# Shaping a minibinder for the ATP synthase epsilon chain

The target is the ATP synthase epsilon chain from Candidatus Uhrbacteria, or possibly one domain of it: MPKTLQLSVVTPERVVQTQEDVEQVTVTTEMGEVSILPGHMDLVAQLKPGRALIRRKGGEEILALSTGLMSVVEGTLVTILADTADRAEELDQEAIDRAKADATRVMQEKRLVDDEAFARAAAALERELAKERVLKNRPYKDPIKRR

The starting binder has 94 residues: GDDDDDSDEEIVVAAILPAIRALPVGEVTRSTLRIFARAVSGLKDPEALVEIARALREVNFDSDRFRAFMRVFKLSADFSDEEWAAVVDRVERR

Predicted starting complex, target first:
Amino acid sequence: MPKTLQLSVVTPERVVQTQEDVEQVTVTTEMGEVSILPGHMDLVAQLKPGRALIRRKGGEEILALSTGLMSVVEGTLVTILADTADRAEELDQEAIDRAKADATRVMQEKRLVDDEAFARAAAALERELAKERVLKNRPYKDPIKRR
Amino acid sequence: GDDDDDSDEEIVVAAILPAIRALPVGEVTRSTLRIFARAVSGLKDPEALVEIARALREVNFDSDRFRAFMRVFKLSADFSDEEWAAVVDRVERR
């Protein structure tokens, strides 16, 4: 039985992170919250916008994820593919508020005028609401510290 | 830069190939394929793209879904028709 997971988080823009010695990954899927521990059976799950909780010996890290996909292979290899992934401690409530207001404004202007623009703004609003839920519900207060 | 991104492309490929192996054979949906197409949209190396496309072909028995992926992939990667033809030719040879 492997003792830890190897986690990769990838977006179209970049590899957001690659970490070894991960003890647990918890994500929000379309079927509910799923936790992966070392030795977990292979799976592929579609992700809903929400948090990813990454637990290591030194503490926990939280990401705000968009829609995407998670795979688990050979009880150790966890890959998360997402359109966006943001670290919770780097989220900024003022930036979120501005983005929500802008998305709401575009939705009001484009309603019944431009369906594609309306849909894009609605998707942007949903992503910002997910970030806000992550920021408001973040359980970890201390940074991960290495000796 | 194109030259500065080579190591990132290797990391992306190394992360994505195991995810492809985890896909249920013959049950890959269009939404799953779209997620993969977006995840690799920044890759420009034809060798990396061929490797990924071949891996997806191996797990997807439905040739119509594989062709649908290749169309989404082409648009996401912004290839010229000539670059695309070369990628398709190499994928189909093996």

The site spans several target strands, with hydrophobic V10, V15, V44, L69 and L81 among polar S8, Q46, S71 and T79. Target loops add P12 and D83. The binder faces it with helices 1 and 2 and the loop between them.

All structures and binding outcomes here are computed, with no experiment behind them. Each design makes swaps in the best binder so far, called the working design.

## 1. I16M

Binder I16, in helix 1, grazes target L81. The I16M variant's predicted affinity is lower than the starting binder's. Methionine packs against L81, so the contacts don't explain the drop.

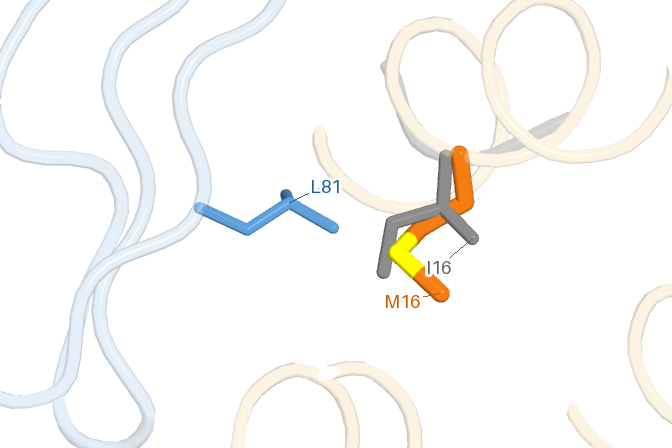
I16M beside target L81, with the old side chain gray, the new one orange and the target blue. In every panel, a dashed line is a polar contact in that particular model; some don't hold up in repeat predictions, and the text doesn't count them.

## 2. S76E

Binder S76, in helix 4, makes no lasting target contact. With S76E, the binder is predicted to bind better, and this becomes the working design. Glutamate makes no lasting contact either, though binder P18 now meets target V73, so the effect may be indirect.

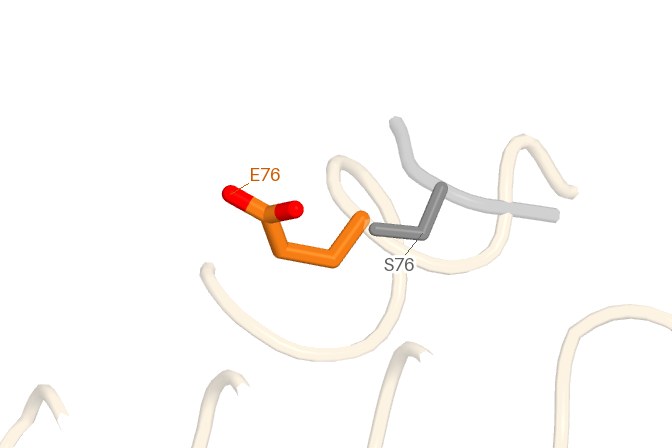
S76E, with no target residue near enough to draw.

## 3. I11E

Binder I11, in helix 1, rests on target V15. Under I11E, the modelled interface weakens, so isoleucine stays. Glutamate still reaches V15, but binder P18 and A39 lose target V73 and L81. A charge probably suits this hydrophobic contact poorly.

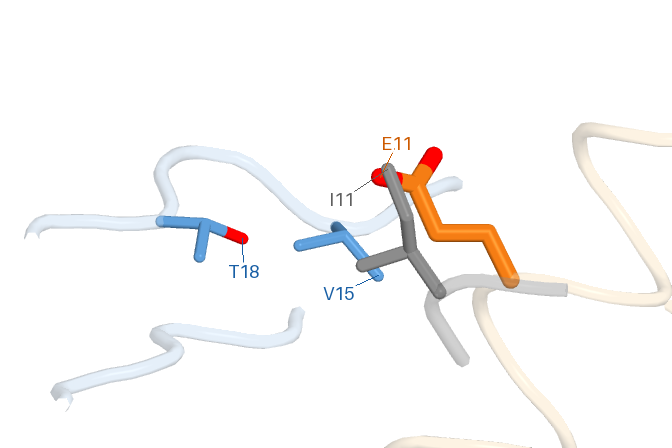
I11E beside target V15 and T18.

## 4. D8E, A15S, R38Q

In helix 1, binder D8 touches target V15, and binder A15's backbone hydrogen-bonds to target T79. In helix 2, R38 forms a salt bridge with target D83. The variant is predicted to bind far less tightly and is dropped. It cannot be placed reliably on the target. Losing the charge pair is a plausible cause, but no swap is tested alone.

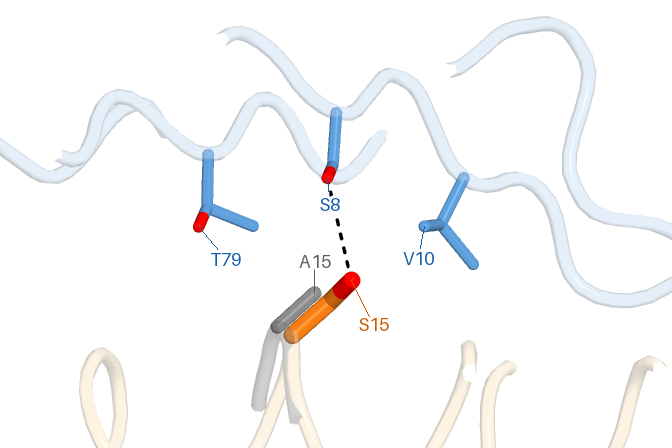
A15S beside target S8, V10 and T79.

## 5. V12R, P18R, L23M

In helix 1, binder V12 skims target V10 and V15, while P18 lies against target V73 and L77. Binder loop residue L23 meets target V44. Introducing these swaps raises predicted affinity, and all three carry forward.

R12 packs against target V10 and R14 and hydrogen-bonds to the target's P12 backbone. R18 bonds to target S8 and T79, and M23 keeps V44. The arginines' reach to polar partners may outweigh a few contacts lost elsewhere, though the credit belongs to the group.

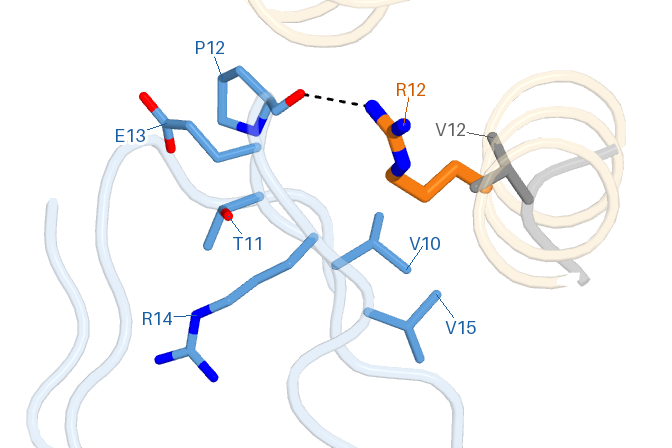
V12R beside target residues V10 through V15.

## 6. A85E

Binder A85, in helix 5, has no stable target contact. The A85E variant's predicted affinity is about the same as the working design's, so the swap is not kept. Glutamate also finds no partner, which likely explains the tie.

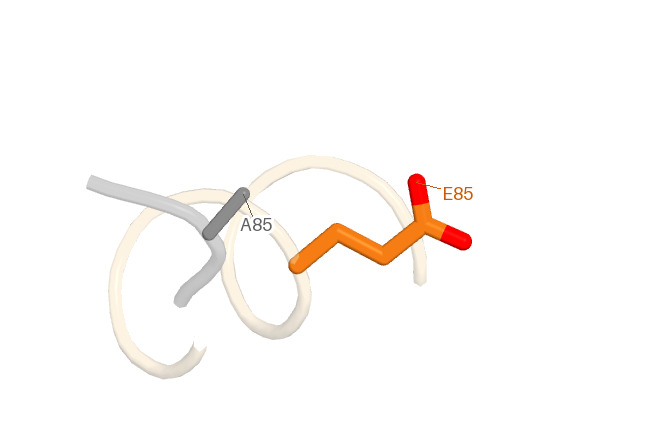
A85E, with no target residue within drawing range.

## 7. A15V, A22G, T32I

In helix 1, binder A15 touches target V10, and A22 grazes target V44, S71 and V73. In helix 2, T32 brushes target Q46 and L69. With these swaps, the binder is expected to bind about equally well, and the working design stands. The new valine adds target S8 and T79, and I32 packs more fully, but binder R18 loses its bond to T79. Gains and losses may cancel.

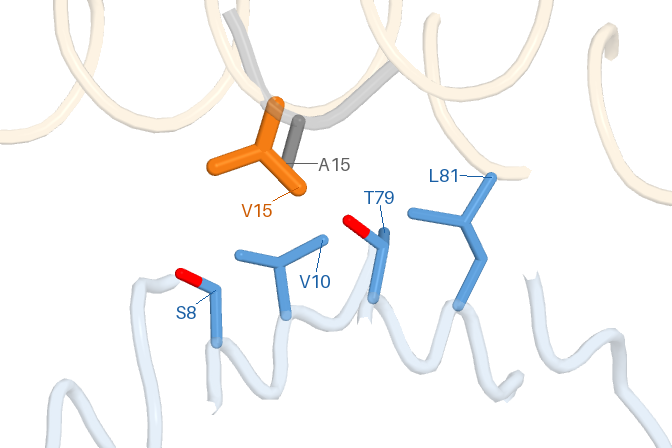
A15V beside target S8, V10, T79 and L81.

## 8. P24Y

Binder loop residue P24 sits against target V44. Under P24Y, the modelled interface becomes neither clearly stronger nor weaker, so proline stays. Tyrosine hydrogen-bonds to target D42, while binder S31 loses its bond to target Q46, perhaps an even trade.

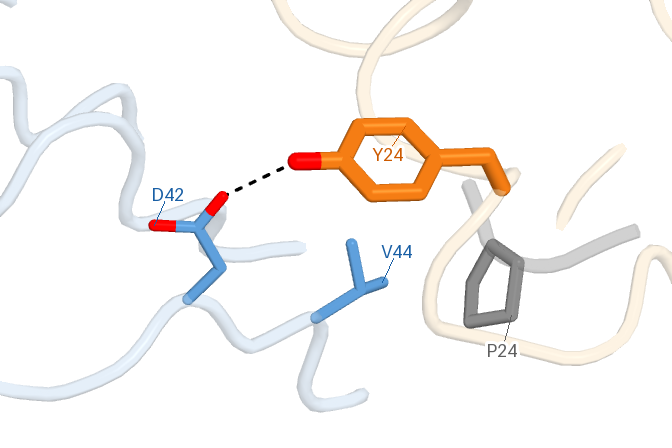
P24Y beside target D42 and V44.

## 9. D8A, A22I, F36L

Binder D8 touches target R14 and V15, bonding to the latter's backbone, while binder A22 makes only glancing contacts. F36, in helix 2, covers target L69 and L81. This variant is predicted to bind less tightly and is set aside. I22 settles against target V44 and V73, but A8 loses the hydrogen bond and L36 no longer reaches L81. The two smaller side chains may cost more than isoleucine adds.

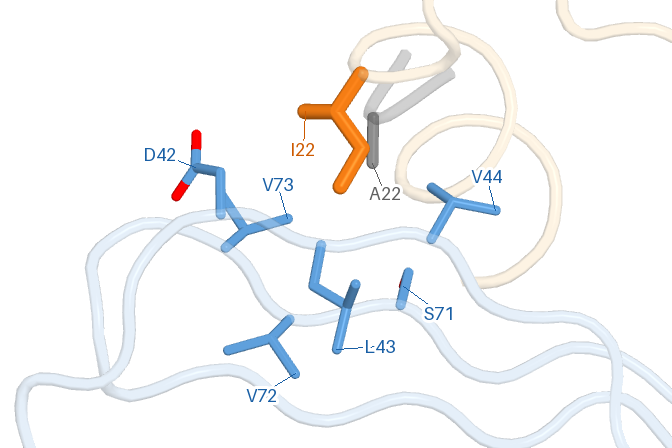
A22I near target V44, S71 and V73.

## 10. I11L, M23F, F36Y

Binder I11 contacts target V15, M23 contacts target V44, and F36 contacts target L69 and L81. Introducing the swaps lowers predicted affinity, so none is kept. Each new residue retains its partners, although binder P24 loses V44. The contacts leave the cause unclear.

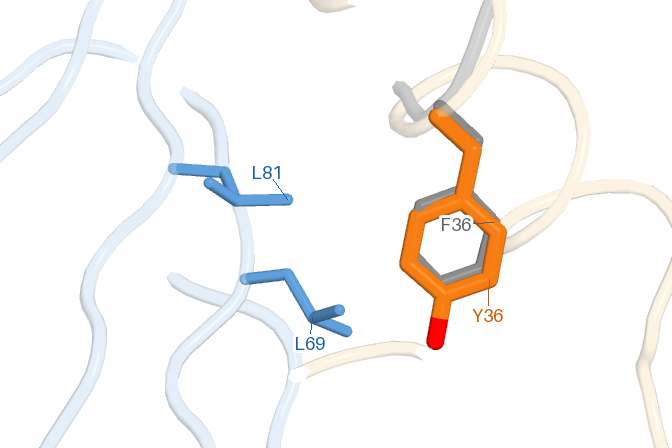
F36Y beside target L69 and L81.

## 11. D8N, P24I, I35L

Binder D8 holds target R14 and V15, P24 meets target V44, and I35, in helix 2, lies over target Q46, G68 and L69. The variant's predicted affinity is far lower, and the working design stands. N8 loses the bond to the target's V15 backbone and I24 loses steady contact, while L35 trades target Q46 for L81 and A82. The lost anchors may matter, as may leucine's different shape.

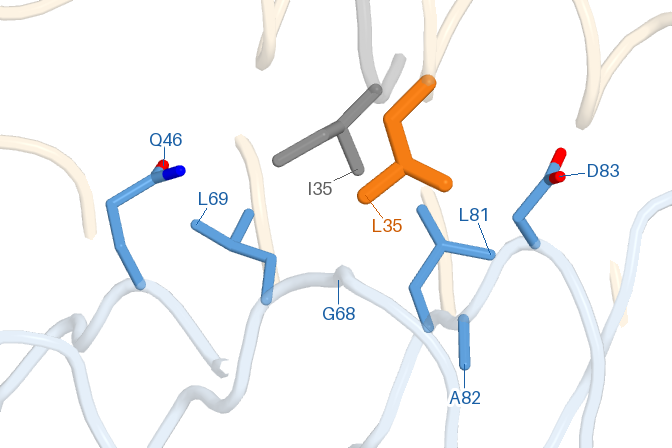
I35L near target Q46, G68, L69, L81 and A82.

## 12. F36Y, R38P, S41H

Binder F36 covers target L69 and L81, R38 pairs with target D83, and binder loop residue S41 skims target P12. With these swaps, the binder is predicted to bind far worse, and they are discarded. No dependable binding arrangement emerges. Proline cannot form the salt bridge and may distort helix 2, though the other swaps could contribute.

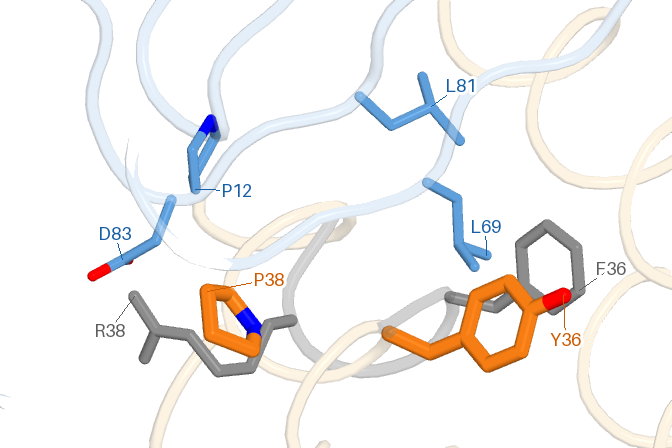
F36Y and R38P near target P12, L69, L81 and D83.

## 13. I16L, A19E, P24G

Binder I16 and A19, in helix 1, both touch target L81, and P24 touches target V44. Under these swaps, the modelled interface weakens, so they are left behind. E19 reaches more of the target and hydrogen-bonds to its S71, but L16 only grazes L81 and G24 lets go of V44. Lost packing or a partly buried charge could be responsible.

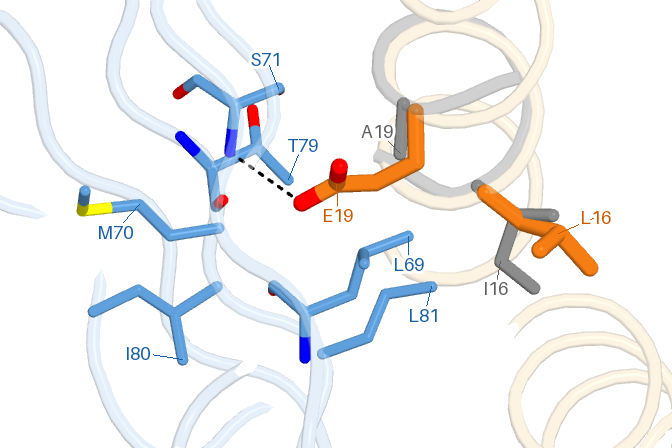
A19E and I16L near target L69, S71, T79 and L81.

## 14. R34W

Binder R34, in helix 2, has no persistent target contact. The R34W variant is predicted to bind less tightly, so arginine stays. Tryptophan finds no partner, while binder D8 loses its bond to target V15 and P24 slips off target V44. The binder's seating may have shifted.

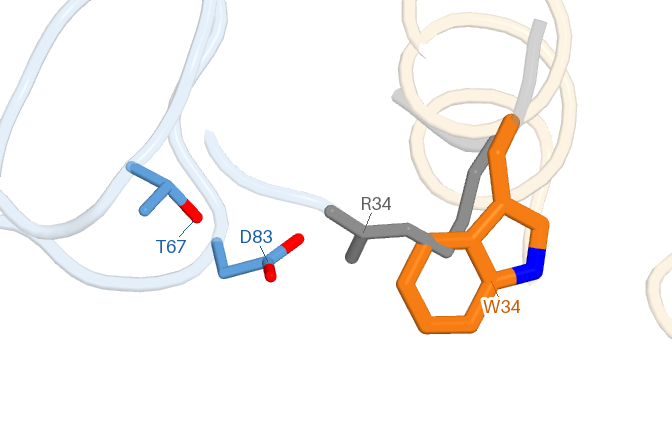
R34W near target T67 and D83.

## 15. A19V, T32V, A39Q

Binder A19 touches target L81. In helix 2, T32 brushes target Q46 and L69, and A39 skims target P12 and L81. Introducing these swaps raises predicted affinity, and all three join the working design.

V19 packs against target L69, S71, T79 and L81, and V32 against L69. Q39 contacts target T11, P12 and L81 and hydrogen-bonds to the target's A82 backbone. Together they probably tighten loosely packed spots, though their separate contributions are unknown.

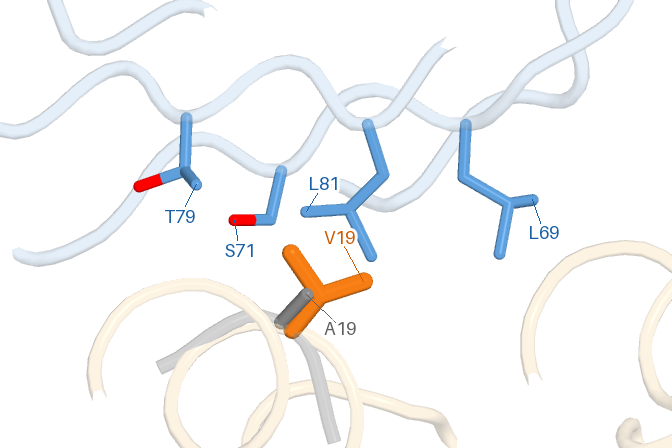
A19V beside target L69, S71, T79 and L81.

## What this target wants

Design 15 is the best overall, with a confidently modelled interface predicted to be far better than the starting one. It carries V12R, P18R, A19V, L23M, T32V, A39Q and S76E: GDDDDDSDEEIRVAAILRVIRAMPVGEVTRSVLRIFARQVSGLKDPEALVEIARALREVNFDSDRFRAFMRVFKLEADFSDEEWAAVVDRVERR

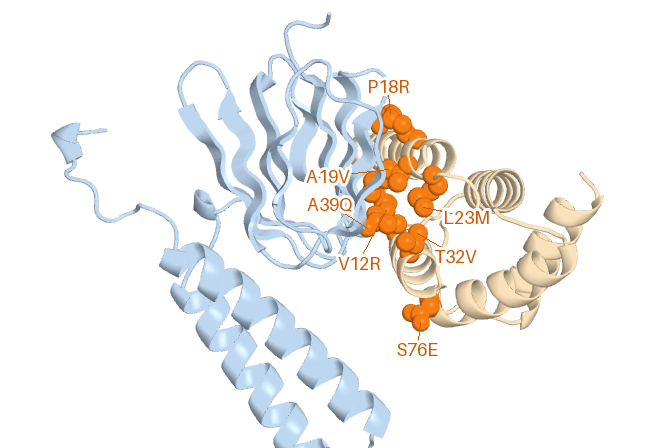
The final complex, with the target pale blue, the binder pale orange and side chains changed from the start as orange spheres.

The predictions favor a hydrophobic center over target L69 and L81, supplied by binder I16, V19, V32, I35 and F36. Nonpolar contacts extend outward, with binder I11 on target V15, A15 on target V10, and M23 and P24 on target V44.

Around this center, they favor long polar side chains: binder R12 and Q39 bonding to target backbone, R18 to target T79, and R38 pairing with target D83. They also favor keeping binder D8 and, away from the interface, E76.

The predictions disfavor glutamate at binder position 11, methionine at 16 and tryptophan at 34. Every design replacing binder D8, F36 or R38 also fares worse, and far worse for R38, although those swaps always come in groups. Added contacts help little in these models when they come at the cost of important existing ones.